Q: What is the target?

A: It is the penicillinase repressor of Bacillota, a DNA-binding protein that controls beta-lactamase production.

Q: Here is its sequence, which may cover just one domain: MKPLNLTKRERQIMNIFWNSDKPLSANDIAVQQQDLSKNTIQAVVRKLKNHDLLKVADIGYSGTVLTRLYSPNVTQEDFLAAELSDQSLLNLITNFIETNKDIDTLNNLEKMITERQGELKK

And here is the starting binder, a nanobody: QVQLQESGGGLVQPGSSLRLSCAASGFDFGEAFTHWVRQAPGKGPEWVSSIYEDGDLKNYATSVKGRFSISRDNPSKTLYLQMNSLRPEDSAVYYCAAWESDDDTISLDDIPYRGQGTQVTVSS

Structure prediction before any mutation:
Amino acid sequence: MKPLNLTKRERQIMNIFWNSDKPLSANDIAVQQQDLSKNTIQAVVRKLKNHDLLKVADIGYSGTVLTRLYSPNVTQEDFLAAELSDQSLLNLITNFIETNKDIDTLNNLEKMITERQGELKK
Amino acid sequence: QVQLQESGGGLVQPGSSLRLSCAASGFDFGEAFTHWVRQAPGKGPEWVSSIYEDGDLKNYATSVKGRFSISRDNPSKTLYLQMNSLRPEDSAVYYCAAWESDDDTISLDDIPYRGQGTQVTVSS
């Protein structure tokens, strides 16, 4: 995935999709976000779909109306990681380790690192 | 000029199979999101199935899921619907339709591009 620089409005809408546990239509967003015009939402959804950040995941059918329903095509984690330099990503990982109080999480990370190091030495 | 021509309907017994075809011309079929819609006498139109332009996304109405299969052949500009295990409630005129605009919504009562339809009748 290529990094994409999203405007504030575009990120606002993309976050709604990432926080939803079901596919959403542009109208579902318009009902939820009354500070955004429907035309703005439709333009942003089209841009996000054209850049493969959203996909059509389902068709909504009610009465005699069909509606496209969208879901994220990438995870929020993958999108954010693509925006970061290697150094910024390392800083986030370092801070997570330094502030994490759950020893089981830290032990799992140690295991993952050890396994990866073994793969690279082969 | 956009043209859609359905074929392959007929009178069959319950449990039978039919394969519908839709020949398309006059638009960029390879970039179109295409659909099957059916309408029984005295009823409104009912969405049956949709397929994305490259064939990756297929959707089905709950009433036909597991029995019907949509497919397309972009070189021949043809949309297909394989209908298995047909039931009397599947009897209807079947239409193919295409969305040429980026509209998120379409009304089945006002489909601008559809064919004349092909009749499917399932009767013992």

Where is the site?

A: It spans helical residues of the target, including Q42, R46 and N50, and strands carrying V56, I59, Y61, L66, R68 and Y70, with T64 in a loop. Numbering is sequential along each chain, not by an antibody scheme. All structures and binding changes here are computed from modelled interfaces, not measured.

Q: What comes of mutating the binder's CDR3, S to R at position 101 and D to L at position 109?

A: The starting design has no reliable placement on the target, so the old contacts are unknown. The variant ranks about the same, and the start remains the parent sequence, the one that mutations build on. R101 makes a backbone hydrogen bond to target R68 and L109 rests on target T64, without evident benefit.

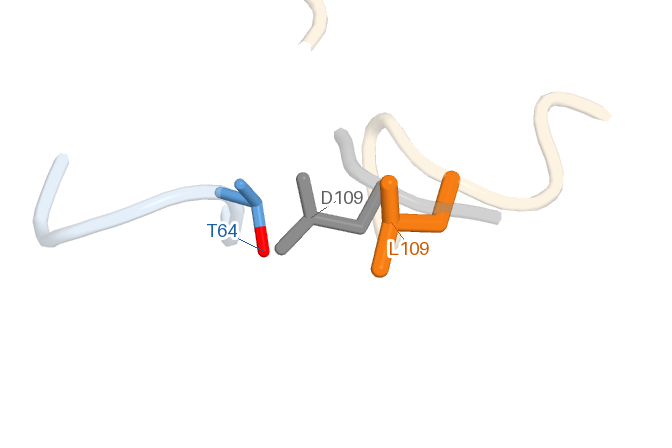
D to L at position 109 beside target T64, with the old side chain gray, the new one orange and target residues blue. Here and below, any dashes link polar atoms that lie close in one sampled model; only those that persist from model to model count as bonds in the text.

Q: What about F to W at position 33, in CDR1, with D to Y at position 109?

A: Again the old contacts are unknown. This variant ranks higher and becomes the parent sequence. W33 lies against target V56 and I59, and Y109 against target T64. Broad rings plausibly suit these largely nonpolar surfaces, though neither mutation can be credited alone.

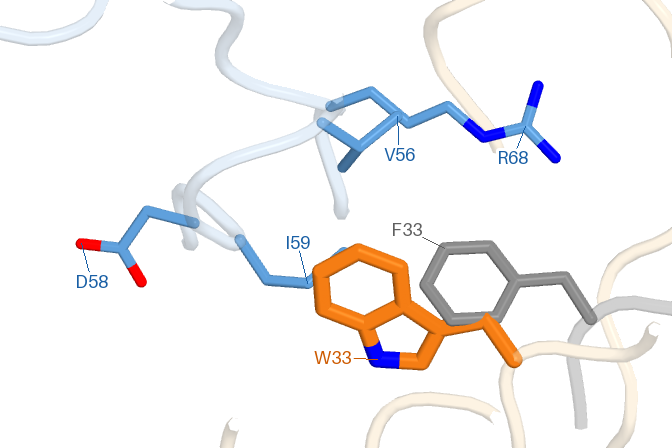
F to W at position 33, with target V56, D58, I59 and R68.

Q: And D to T at position 104, in CDR3?

A: D104 pairs backbones with target R68, and both touches and hydrogen-bonds to target Y70. The mutation is predicted to improve binding and is kept. T104 preserves the pairing and packs against target A26 and Y70, while binder D102 gains a hydrogen bond to target N50. A small, uncharged side chain with a methyl group probably fits here better than a carboxylate.

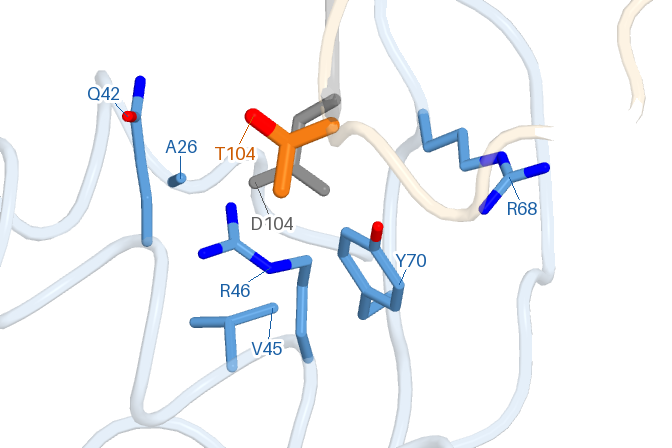
D to T at position 104, with target A26, R68 and Y70.

Q: How do K to I at position 58 and I to F at position 111 fare?

A: Neither old residue, in CDR2 and CDR3 respectively, touches the target consistently. The variant is a better predicted binder, so both mutations carry forward. I58 still makes no lasting contact, but F111 reaches target L66, and binder W99 regains packing on target L66 and R68. A fuller hydrophobic cluster may be the reason, although I58 could contribute indirectly.

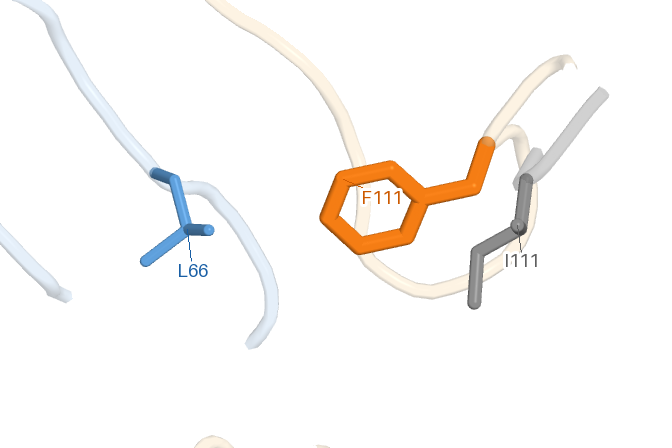
I to F at position 111, with target L66.

Q: Suppose we take D to Y at position 103 and T to D at position 104?

A: D103 has a backbone hydrogen bond to target R68. T104 pairs with that residue too, and now touches target A26, Q42 and Y70. The ranking is essentially unchanged, and the parent sequence stays. Both backbone links survive, and D104 trades packing for a hydrogen bond to target Y70. Since threonine ranks above aspartate in the earlier comparison, Y103 or the changed background may compensate.

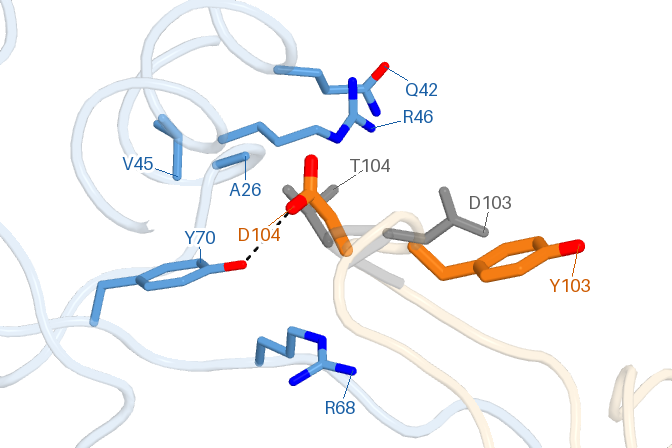
T to D at position 104 and D to Y at position 103, with target A26, Q42, R68 and Y70.

Q: What if T to D at position 104 comes with Y to D at position 109?

A: T104 has those same contacts, and Y109 leans on target T64. This variant ranks far worse. D104 holds on to target R68 and Y70, but D109 has no stable partner, and binder I106 stops packing on target L66. Replacing two packing residues with charges probably loosens CDR3.

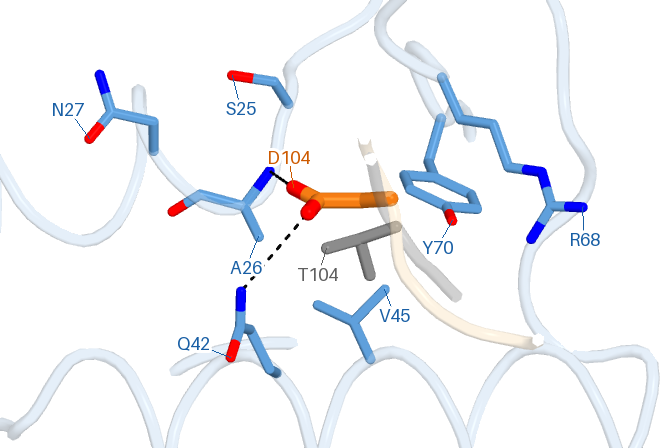
T to D at position 104, with target A26, Q42, R68 and Y70.

Q: What about H to I at position 35 and W to D at position 99?

A: H35 in CDR1 touches target L66, and W99 in CDR3 touches target L66 and R68. Predicted binding is about level, so neither mutation is kept. I35 still meets L66, while D99 forms a salt bridge with R68. That charge pair may offset the lost ring.

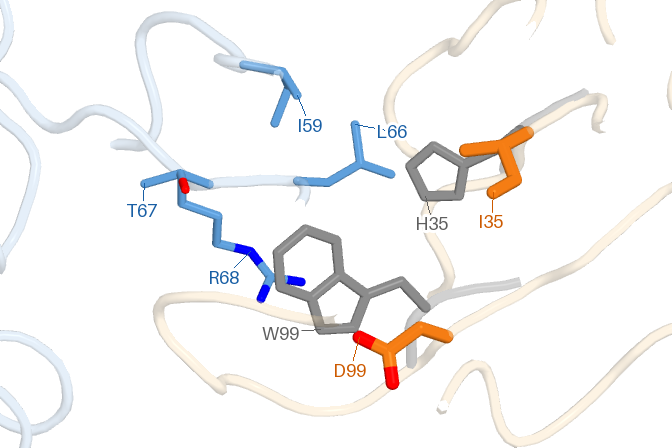
W to D at position 99 and H to I at position 35, with target I59, L66, T67 and R68.

Q: And L to F at position 57 with D to E at position 103?

A: L57 in CDR2 sits against target A57 and D58, and D103 has its backbone bond to target R68. The pair ranks lower. E103 keeps that bond, but F57 loses target D58, and binder Y52 and N59 lose packing on the same strand. The ring may disturb how CDR2 sits.

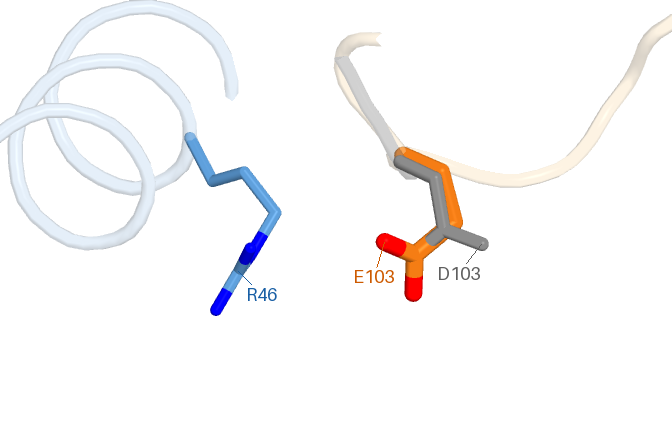
D to E at position 103, with target R46.

Q: What follows from W to P at position 33 and S to F at position 50?

A: W33 covers target V56, I59 and R68, while S50 in CDR2 only grazes that I59. The variant ranks alongside the parent sequence, which stays. P33 makes no consistent contact, but F50 packs against target I59, so one ring may partly stand in for the other.

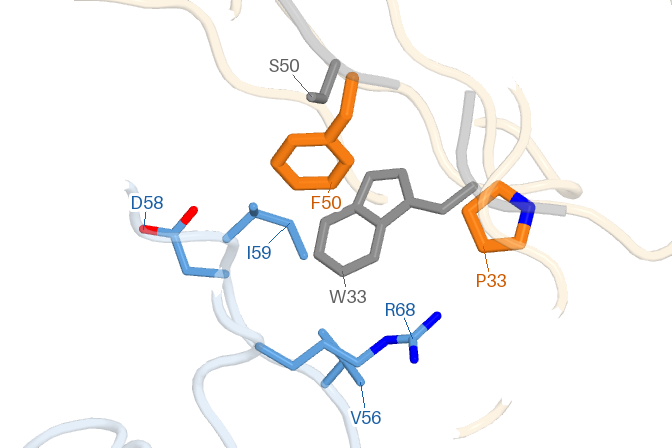
W to P at position 33 and S to F at position 50, with target V56, D58, I59 and R68.

Q: How about W to Q at position 99 and I to V at position 106?

A: W99 lies on target L66 and R68, and I106 both packs and pairs backbones with L66. The result is a far poorer predicted binder. V106 retains both interactions, whereas Q99 has no steady partner. Unlike aspartate, glutamine offers no salt bridge in exchange for the ring, a likely cost, though the smaller valine may share responsibility.

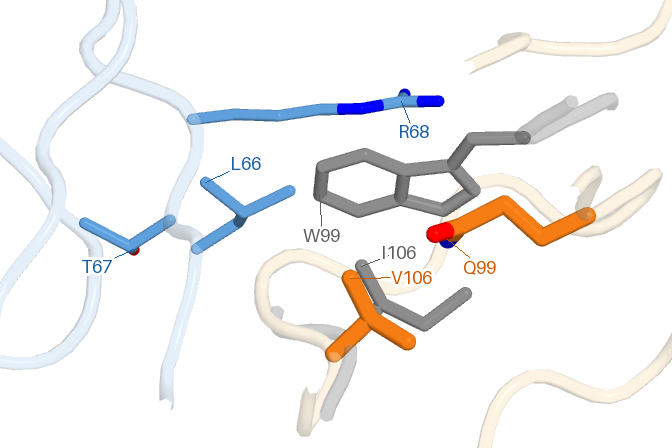
I to V at position 106 and W to Q at position 99, with target L66, T67 and R68.

Q: What does S to W at position 101 do alone?

A: S101 makes a backbone hydrogen bond to target R68. The mutation is predicted to impair binding severely, and the binder can no longer be placed reliably. Arginine is accommodated here in the starting background, so the trouble may be tryptophan's rigid bulk rather than length alone.

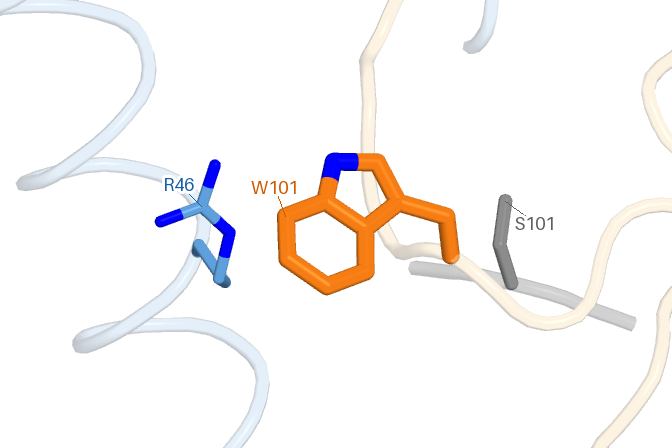
S to W at position 101, with target R46.

Q: And T to L at position 104 with S to I at position 107?

A: T104 nestles among target A26, Q42 and Y70 while pairing with R68, and S107 just brushes target T64 and V65. This variant ranks far lower. There is no trustworthy pose from which to read contacts. Leucine may overfill threonine's space, but either mutation could be responsible.

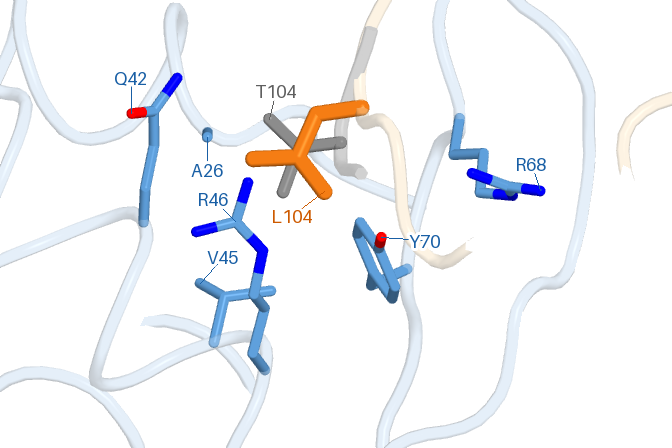
T to L at position 104, with target A26, Q42, R68 and Y70.

Q: What of Y to E at position 52 and D to S at position 102?

A: Y52 in CDR2 touches target V56. D102 has a salt bridge to target R46 and hydrogen bonds to target N50 and R68. The ranking hardly moves, and the parent sequence stands. E52 loses contact and S102 merely rests on R46. Those polar bonds may be dispensable, or offset by new packing from binder W33 and W99.

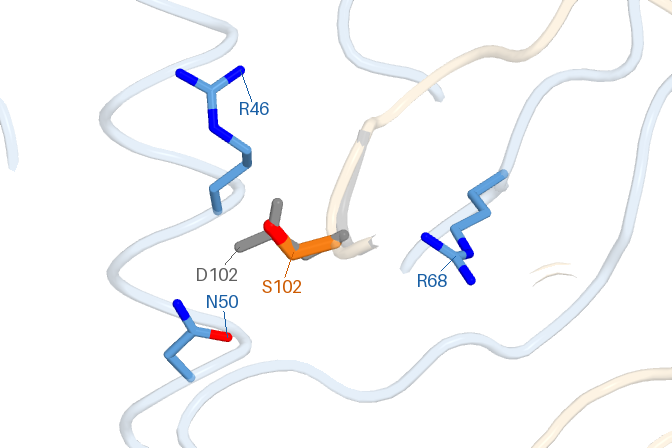
D to S at position 102, with target R46, N50 and R68.

Q: How does L to F at position 57 fare with D to Q at position 103?

A: L57 contacts target A57 and D58, and D103 bonds to target R68. The variant ranks much worse. Q103 keeps the backbone bond, but F57 only skims target V56 and A57, and CDR3 loses packing on target Q42 and R46. Both F57 variants fall, suggesting that leucine fits better, although both also alter position 103.

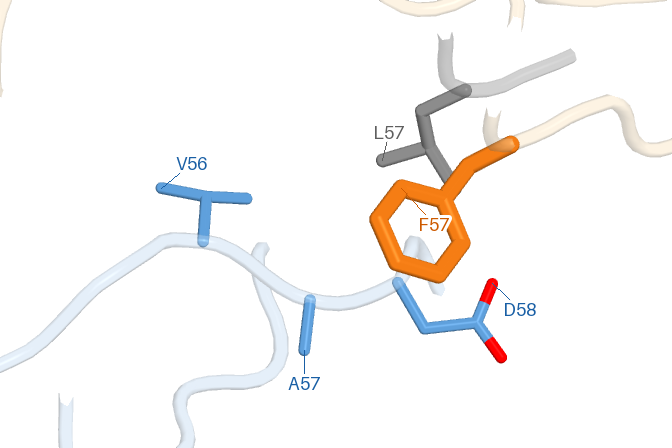
L to F at position 57, with target V56, A57 and D58.

Q: What about S to M at position 107 and L to Y at position 108?

A: S107 lightly touches target T64 and V65. L108 packs against target Y61, T64 and L66 and pairs backbones with T64. Together the mutations are predicted to impair binding greatly. Y108 keeps those contacts and M107 meets target T64, but binder W47 loses its backbone bond to target Y61, and binder W99 leaves target L66. Crowding is possible, though the contacts do not fully explain so large a drop.

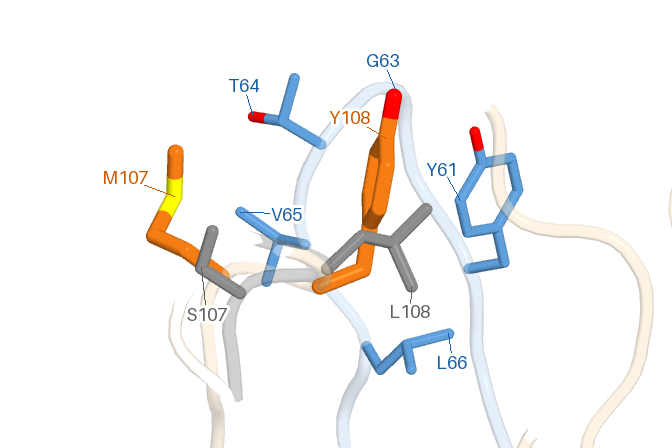
L to Y at position 108 and S to M at position 107, with target Y61, T64, V65 and L66.

Q: And D to T at position 103 with P to D at position 112?

A: D103 has its backbone bond to target R68, while P112, also in CDR3, has no regular contact. The variant ranks better and becomes the parent sequence. T103 keeps the bond and D112 finds no steady partner. Binder W99 adds packing on target T67, and binder D102 loses its backbone bond to R68. These small shifts leave the gain unexplained.

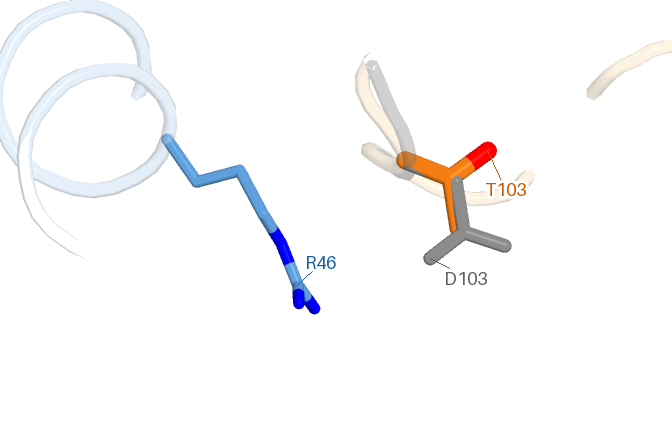
D to T at position 103, with target R46.

Q: Which design is best overall?

A: That variant, which ranks far higher than the start and has a confidently predicted interface. It carries the new residues W33, I58, T103, T104, Y109, F111 and D112: QVQLQESGGGLVQPGSSLRLSCAASGFDFGEAWTHWVRQAPGKGPEWVSSIYEDGDLINYATSVKGRFSISRDNPSKTLYLQMNSLRPEDSAVYYCAAWESDTTTISLYDFDYRGQGTQVTVSS

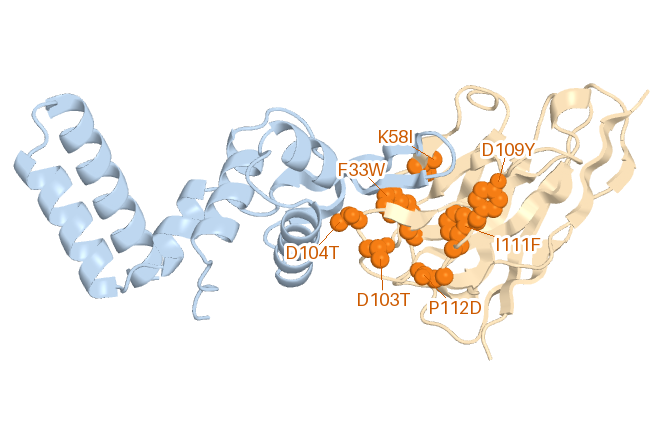
The whole final complex, with the target pale blue, the binder pale orange and side chains that differ from the start as orange spheres.

Q: So what does this target want from a binder?

A: The predictions favor a CDR3 that runs along the target's strand, with binder positions 104, 106 and 108 pairing backbones with target R68, L66 and T64. They favor hydrophobic side chains around target L66, supplied by binder W47, W99, I106, L108 and F111. Rings at binder positions 33 and 109 appear to suit target I59 and T64, and leucine at binder position 57 suits target A57 and D58. Small side chains are preferred at 101 and 104, where single mutations support serine and threonine. Binder D102 adds a salt bridge to target R46, but seems replaceable.

The predictions disfavor tryptophan at 101. With less certainty, because the mutations come in pairs, they also argue against phenylalanine at 57, extra bulk at 104, 107 and 108, and removing the rings at 99 or 109 without a replacement interaction.